Editing a nanobody against a bacterial MmcQ/YjbR family protein

The surface this nanobody covers spans several strands, a helical stretch and nearby loops of its target, a bacterial MmcQ/YjbR family DNA-binding protein. All structures here are models, and every effect on binding is a computed estimate that no experiment has checked.

Target sequence: MTADEFRNLALELPGAEERSHMDHPDFRVGGKIFATLGPGEEWGMVKLTPDQQATFVEAEPEAFEPVKGGWGLKGATRVNLDTAREPGVVRALDAAWRNTAPKSLIQKYDRR

Starting nanobody: EVQLVESGGGLVQAGGSLRLSCVASGIDVEDYWLAWYRQPPGNERDWVATIDEDGTYYADSVKGRFTVSRDNAKNTLYLQMNSLEPEDTATYYCWDFFNEIWGQGTLVTVSS

Here is the predicted structure of the unmutated complex.
Amino acid sequence: MTADEFRNLALELPGAEERSHMDHPDFRVGGKIFATLGPGEEWGMVKLTPDQQATFVEAEPEAFEPVKGGWGLKGATRVNLDTAREPGVVRALDAAWRNTAPKSLIQKYDRR
Amino acid sequence: EVQLVESGGGLVQAGGSLRLSCVASGIDVEDYWLAWYRQPPGNERDWVATIDEDGTYYADSVKGRFTVSRDNAKNTLYLQMNSLEPEDTATYYCWDFFNEIWGQGTLVTVSS
């Protein structure tokens, strides 16, 4: 998928806002990052839990891999945009958003 | 342009202390996901410590001995290293997650 497709999917989530940090977009809800696009927009990142990360990496190892270092140990997951498929990315972005969004916003979204 | 410049390395005896600095330009250290890595002689770079919006995190090998902090007025990331061991001998790098940029590194040598 393209970086613009990833961006659009992230911004469809309730309360999602894009911020540009030195020409590198991040996607926030409640002021906190849940996803990013990397330099050159060749990869994305989603803030998953370690258990969620393991599930996504096992299911689609060509598309999802842990970020290196301490962030990856906490579940931050790199998305290879060249190999990632939309259904998997939608689920990953939803999980990352749920991990980050204020509880009241999640409850409102779920009651719809 | 984003730049990271490490300093403060040197020769220290086992049990000693050093404070490393990473001066940033082109980013605000307050808002960024930043890390310290180290490369022991003849080995790959290993993650040491991470700072982000959620706090600070450490590799098991340095927990309780190393502390990451930042000084937003000086736009500087610090690594306070206490109770140094010969195994801590390495070139230490600071790293910017969002831009994927390394500093030049600063050498720490711990003698027994």

Residues are numbered sequentially along each chain, without an antibody numbering scheme. Each step edits the nanobody, or binder, and is compared with the parent, the best design up to that point.

Q: What happens on changing glutamate 100 to aspartate in CDR3?

A: The variant ranks lower. The binder's Glu100 lies against target Pro39 and Trp43 and forms a salt bridge with Arg78. Aspartate keeps the charge but is one methylene shorter, so it may lack the reach. The variant cannot be placed reliably, leaving its contacts unknown.

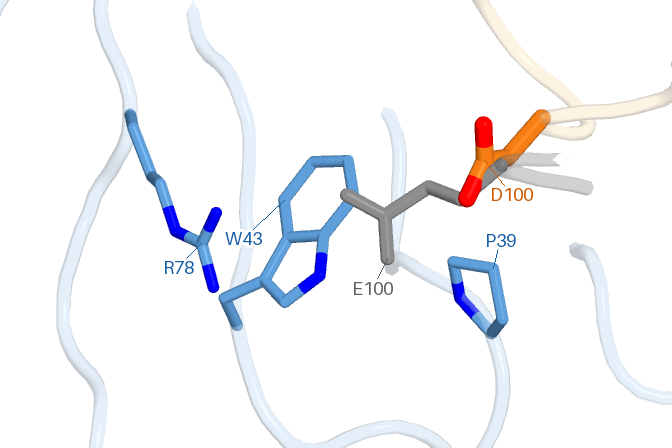
Glutamate 100 to aspartate near target Pro39, Trp43 and Arg78, with the old side chain gray, the new one orange and target residues blue. In every panel, a dashed line is a polar contact in that particular model; the discussion ignores those that don't recur across predictions.

Q: What does tryptophan 33 to serine do in CDR1?

A: The edit is predicted to be deleterious. The binder's Trp33 spreads across target Ile33, Met45, Lys47 and Trp71. Serine yields no dependable model of the complex, plausibly because a small polar group leaves this largely hydrophobic patch uncovered.

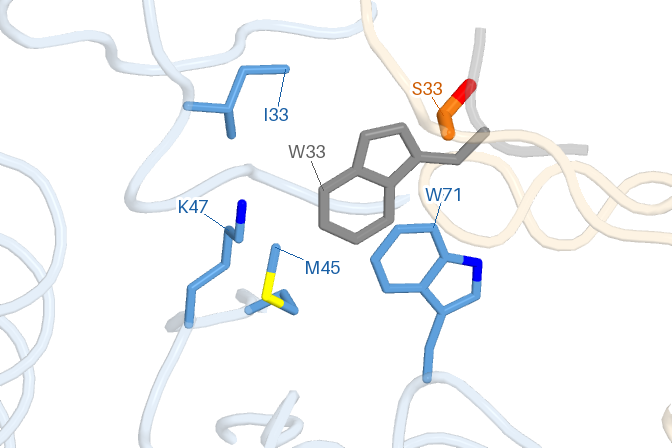
Tryptophan 33 to serine, with target Ile33, Met45, Lys47 and Trp71.

Q: And tryptophan 33 to isoleucine?

A: This variant underperforms in silico, and its position on the target is uncertain. Isoleucine is hydrophobic but lacks the broad, flat indole, which suggests that the patch needs size and shape as well as nonpolar character.

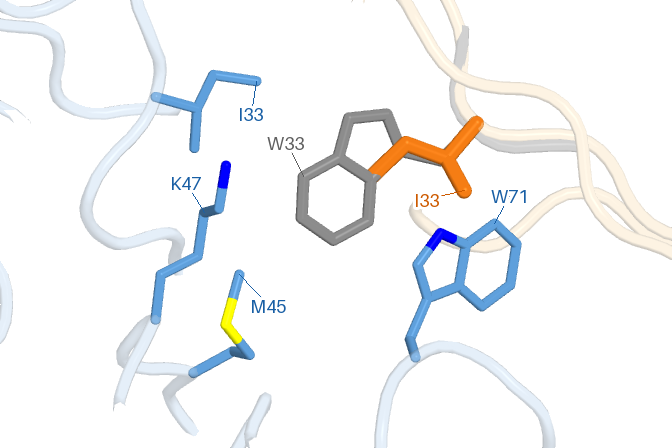
Tryptophan 33 to isoleucine, overlaid on the earlier design's pose, with target Ile33, Met45, Lys47 and Trp71.

Q: How does threonine 50 to valine fare in CDR2?

A: Predicted affinity is much higher, and this design becomes the parent. The binder's Thr50 touches target Trp71, while Val50 touches both Trp71 and Gly70. Valine has nearly the same shape, with a methyl in place of the hydroxyl, so the gain probably comes from removing a polar group from a nonpolar contact. Elsewhere, binder Tyr57 now meets target Gly70, and binder Glu100 leaves target Trp43.

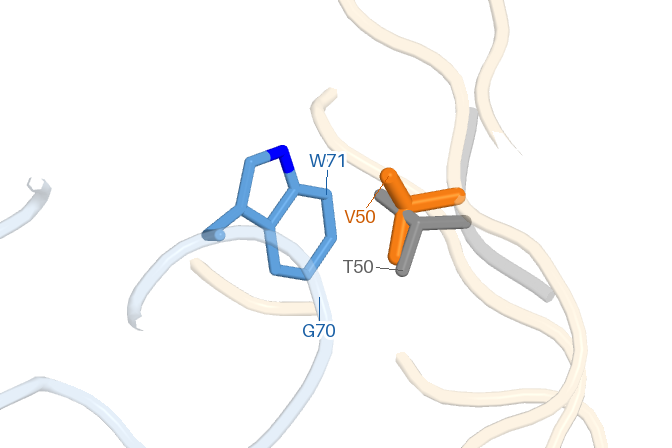
Threonine 50 to valine beside target Gly70 and Trp71.

Q: What comes of pairing aspartate 52 to methionine with aspartate 54 to glutamate?

A: The pair is computed to be strongly unfavorable. In the parent's CDR2, Asp52 hydrogen-bonds to target Trp71, and Asp54 forms salt bridges with target Lys32 and Lys47. Methionine is a poor hydrogen-bond acceptor, and glutamate moves the charge outward. No trustworthy binding geometry emerges, and the two effects cannot be separated.

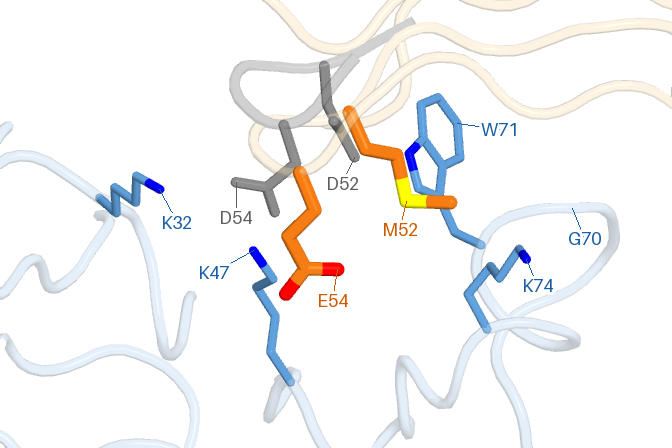
Aspartate 52 to methionine and aspartate 54 to glutamate, overlaid on the earlier design's pose, near target Lys32, Lys47 and Trp71.

Q: What about tyrosine 57 to tryptophan in CDR2, together with asparagine 99 to leucine in CDR3?

A: The combination outperforms the parent in silico and is carried forward. The binder's Tyr57 rests against target Gly70 and Lys74. Trp57 keeps those contacts, adds Trp71 and hydrogen-bonds to the Gly70 backbone. The binder's Asn99 only grazes target His21, Met22, His24 and Pro39, whereas Leu99 settles against Met22 and His24. The backbone of binder Asp31 also gains a hydrogen bond to target His21. Both edits add nonpolar surface, and either could account for the gain.

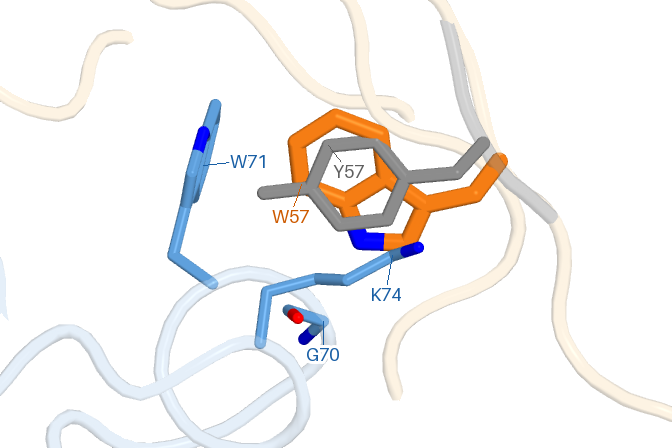
Tyrosine 57 to tryptophan, with target Gly70, Trp71 and Lys74.

Q: How does the design respond to aspartate 52 to serine plus phenylalanine 97 to leucine?

A: It ranks far lower. The parent's Asp52 hydrogen-bonds to target Trp71, and its Phe97, in CDR3, lies against target Met45 and Trp71. The variant has no reliable placement. Both edits shrink a side chain beside the same tryptophan, so either or both may be responsible.

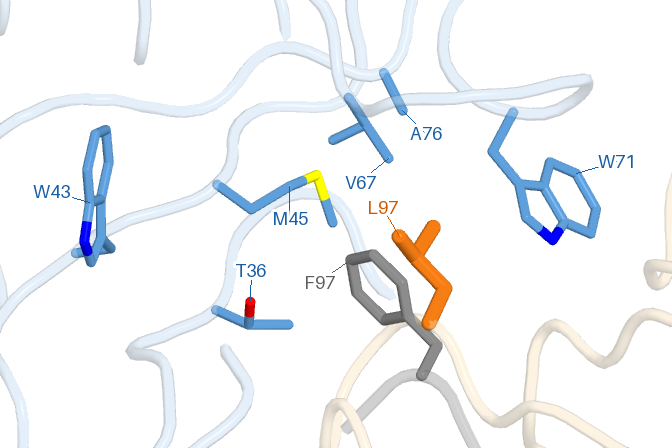
Phenylalanine 97 to leucine among target Trp43, Met45, Val67 and Trp71.

Q: What follows from aspartate 54 to glutamate combined with glutamate 100 to isoleucine?

A: Predicted affinity is much lower. The binder's Glu54 keeps the salt bridge to target Lys47 but loses the one to Lys32, while Ile100 touches target Pro39 as Glu100 does. Binder Asp52 loses its hydrogen bond to target Trp71, and binder Phe97 leaves target Met45. New contacts, including a salt bridge from binder Asp31 to target Arg19, apparently do not compensate. This step alone cannot divide the cost between the edits.

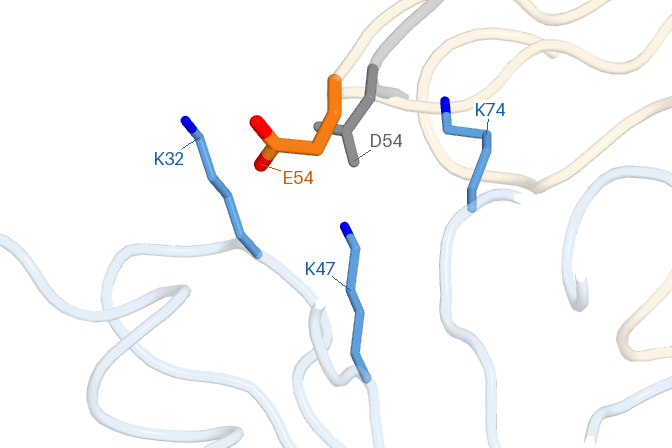
Aspartate 54 to glutamate, with target Lys32, Lys47 and Lys74.

Q: What does glutamate 100 to aspartate do in the current parent?

A: The edit is computed to be unfavorable. The binder's Glu100 reaches target Pro39, while Asp100 makes no lasting contact, although binder Asp52 gains a salt bridge to target Lys74. As before, the shorter side chain seems to fall short of the surface.

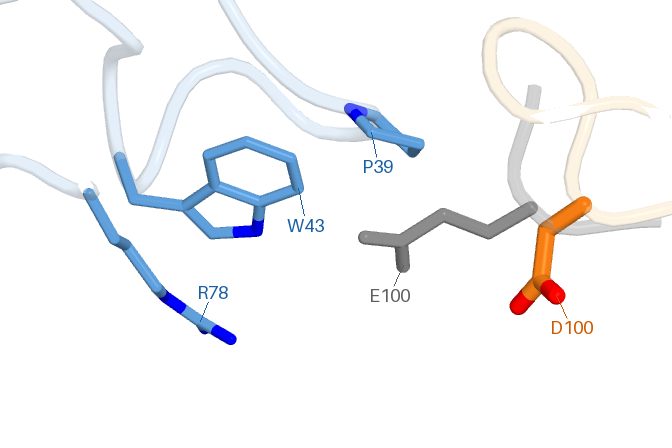
Glutamate 100 to aspartate near target Pro39, Trp43 and Arg78.

Q: What is the effect of phenylalanine 97 to serine?

A: It is predicted to be strongly deleterious. The binder's Phe97 sits against target Met45 and Trp71, whereas Ser97 merely brushes these, Trp43 and Val67. Binder Ala35 and Asp52 also lose their contacts with target Trp71, while binder Asp31 and Tyr32 find new partners in target Arg28 and Asp26. The ring probably fills a hydrophobic hollow and steadies its neighbors.

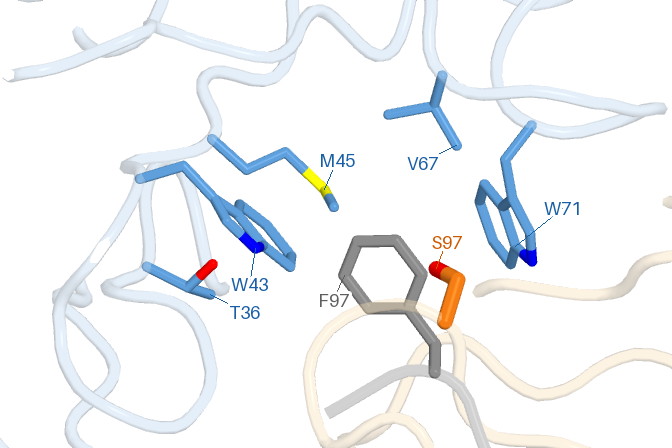
Phenylalanine 97 to serine, with target Trp43, Met45, Val67 and Trp71.

Q: How does glutamate 100 to isoleucine fare alone?

A: The variant ranks far lower, so this edit could by itself explain the result of its pairing with aspartate 54 to glutamate. The binder's Ile100 still touches target Pro39. Binder Val50 gains contact with target Gly70, and binder Asp31 loses its backbone hydrogen bond to target His21. These small shifts do not explain so large a drop, though a long acidic side chain may suit the neighborhood of target Arg78.

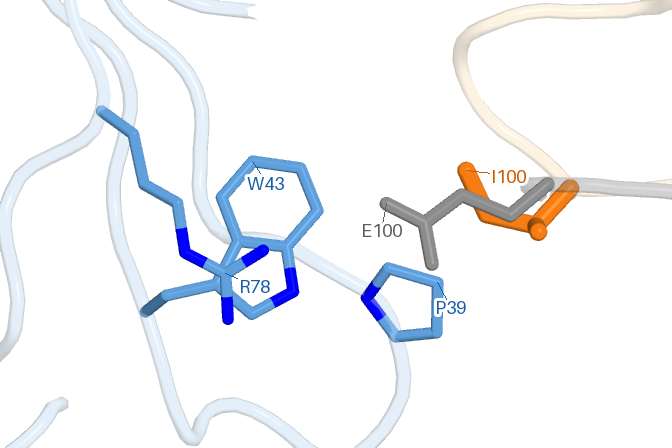
Glutamate 100 to isoleucine beside target Pro39, Trp43 and Arg78.

Q: What happens with tryptophan 33 to isoleucine in this parent?

A: It underperforms in silico by a wide margin. The binder's Trp33 still covers target Ile33, Met45, Lys47 and Trp71, and the isoleucine variant again cannot be positioned with confidence. The edits adopted so far do not seem to make the indole dispensable.

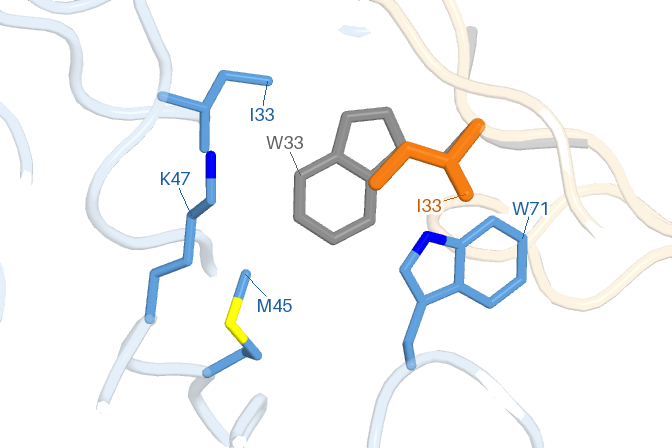
Tryptophan 33 to isoleucine, laid onto the earlier design's pose, with target Ile33, Met45, Lys47 and Trp71.

Q: What does phenylalanine 98 to valine do in CDR3?

A: The edit is predicted to be beneficial and joins the parent. The binder's Phe98 touches target His21, Ile33 and Thr36, while Val98 touches Asp26 instead. Binder Leu99 moves from target Met22 to His21, which binder Asp31 and Tyr32 release. Asp31 gains a salt bridge to target Arg19 and a backbone hydrogen bond to Arg28. A smaller side chain may let these loops settle better against the target's strands.

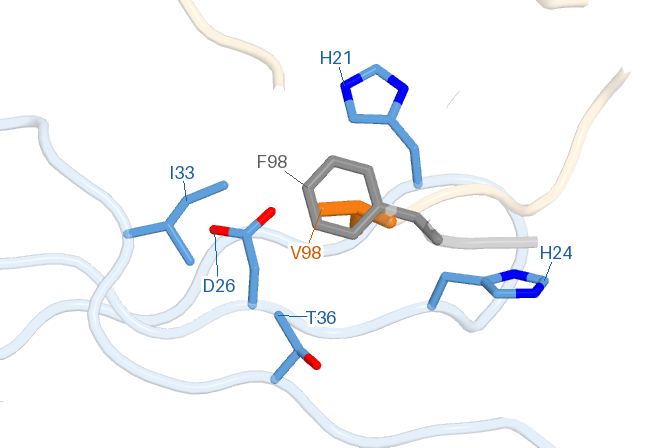
Phenylalanine 98 to valine among target His21, His24, Asp26, Ile33 and Thr36.

Q: And leucine 99 to phenylalanine?

A: Predicted affinity is lower. The binder's Leu99 rests against target His21 and makes a backbone hydrogen bond to His24. Phe99 leans on His24 but has neither of those interactions, and binder Val2 loses target Met22. Contacts gained by binder Asp52 and Val98 apparently fall short, and the ring may be too bulky here.

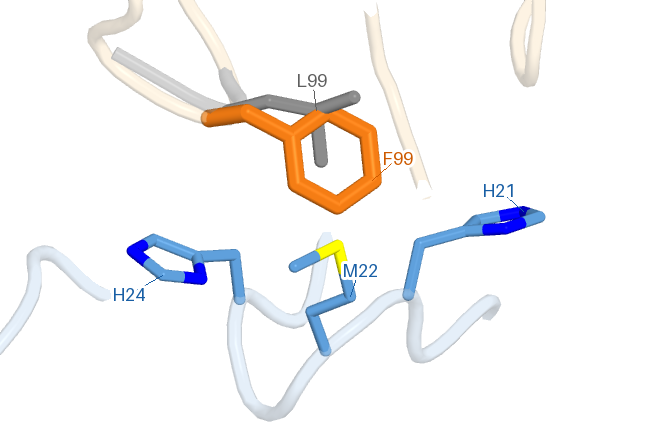
Leucine 99 to phenylalanine, with target His21, Met22 and His24.

Q: What comes of valine 50 to isoleucine?

A: The edit is predicted to be neutral, and the parent keeps valine. Both binder side chains touch target Gly70 and Trp71. The site seems to have room for an extra carbon without rewarding it.

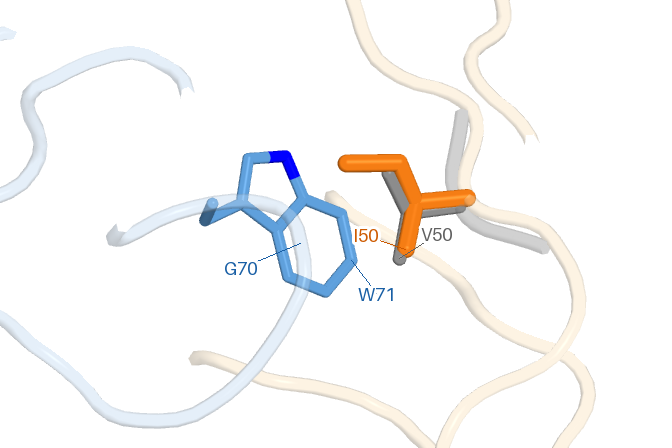
Valine 50 to isoleucine beside target Gly70 and Trp71.

Q: How does aspartate 54 to valine fare?

A: It is computed to be highly unfavorable. The binder's Asp54 forms a salt bridge with target Lys47, whereas Val54 only skims Lys32 and Lys47. Binder Asp52 takes over the bridge to Lys47 but gives up its hydrogen bond to target Trp71. This suggests that one carboxylate cannot do both jobs.

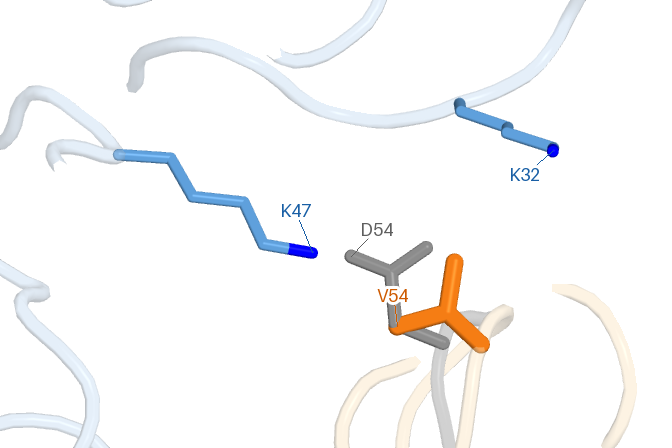
Aspartate 54 to valine near target Lys32 and Lys47.

Q: What about valine 98 to isoleucine?

A: The variant ranks about level with the parent, which is retained. The binder's Val98 touches target Asp26, and Ile98 touches target Ile33 instead. A compact branched side chain seems to matter more than which neighbor it meets.

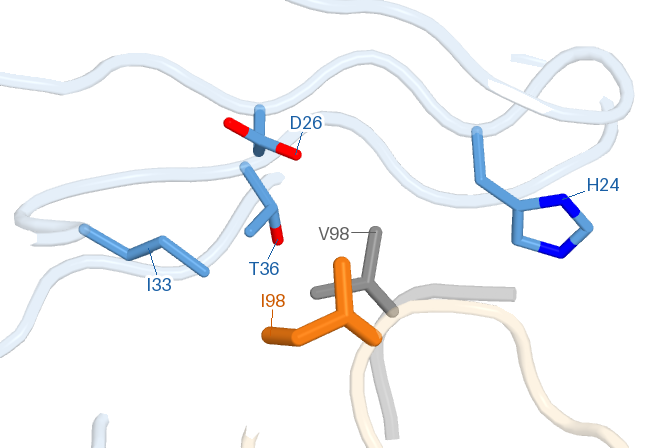
Valine 98 to isoleucine, with target His24, Asp26, Ile33 and Thr36.

Q: What is the effect of tryptophan 33 to lysine?

A: The edit is predicted to be severely deleterious. It removes the indole that covers target Ile33, Met45, Lys47 and Trp71, and no dependable arrangement of the complex results. As with serine and isoleucine, the lost ring is the likely cause, and a positive charge beside target Lys47 may add to the cost.

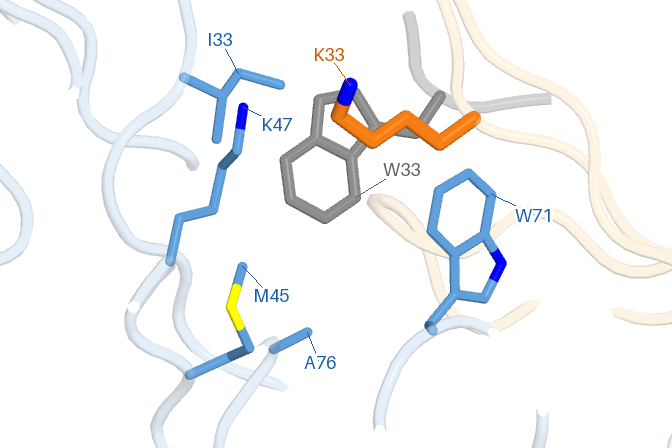
Tryptophan 33 to lysine, with target Ile33, Met45, Lys47 and Trp71.

Q: What does isoleucine 101 to asparagine do in CDR3?

A: The variant ranks far lower. The binder's Ile101 only brushes target Met22, and Asn101 has no persistent contact. Yet binder Asp52, Val98 and Leu99 lose interactions with target Trp71, Asp26 and His24, respectively, while Asp52 pairs with target Lys74. The direct contact is too slight to explain the drop, so isoleucine may help hold CDR3 in shape.

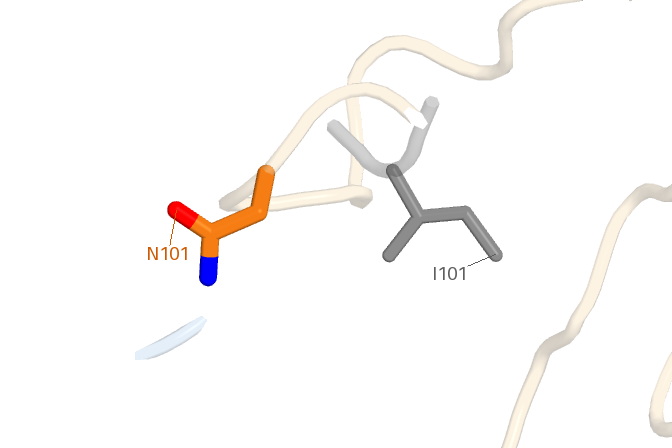
Isoleucine 101 to asparagine, with the old binder laid onto the new pose and no target residue near enough to draw.

The best design overall carries threonine 50 to valine, tyrosine 57 to tryptophan, phenylalanine 98 to valine and asparagine 99 to leucine. Its predicted affinity is far higher than that of the starting nanobody, and its interface is modeled with confidence.

Final nanobody: EVQLVESGGGLVQAGGSLRLSCVASGIDVEDYWLAWYRQPPGNERDWVAVIDEDGTWYADSVKGRFTVSRDNAKNTLYLQMNSLEPEDTATYYCWDFVLEIWGQGTLVTVSS

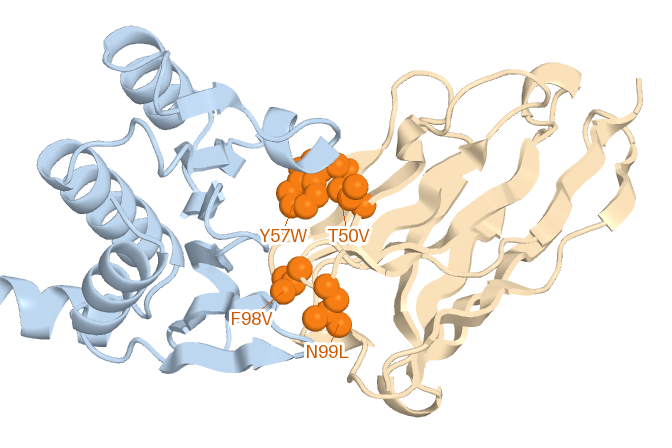
The whole final complex, with the target pale blue, the binder pale orange and the side chains that differ from the start as orange spheres.

The predictions favor a binder that surrounds target Trp71 with nonpolar side chains: tryptophan at 33, phenylalanine at 97 and valine or isoleucine at 50. Binder Ala35 and Trp95 also touch it, and framework Trp47 covers target Gly69, Gly70 and Leu73, though none of these three is edited. Binder Trp57 lies along target Lys74, but its benefit is seen only together with Leu99.

Around this core, the models favor aspartate at binder 54 for target Lys47. They also support keeping Asp52 for its hydrogen bond to target Trp71, although it is never edited alone. In CDR3 they prefer valine or isoleucine at 98, leucine at 99, glutamate at 100 and isoleucine at 101.

They argue against replacing the rings at binder 33 and 97, placing phenylalanine at 98 or 99, putting polar side chains at 50 or 101, removing the charge at 54 or 100, and shortening Glu100.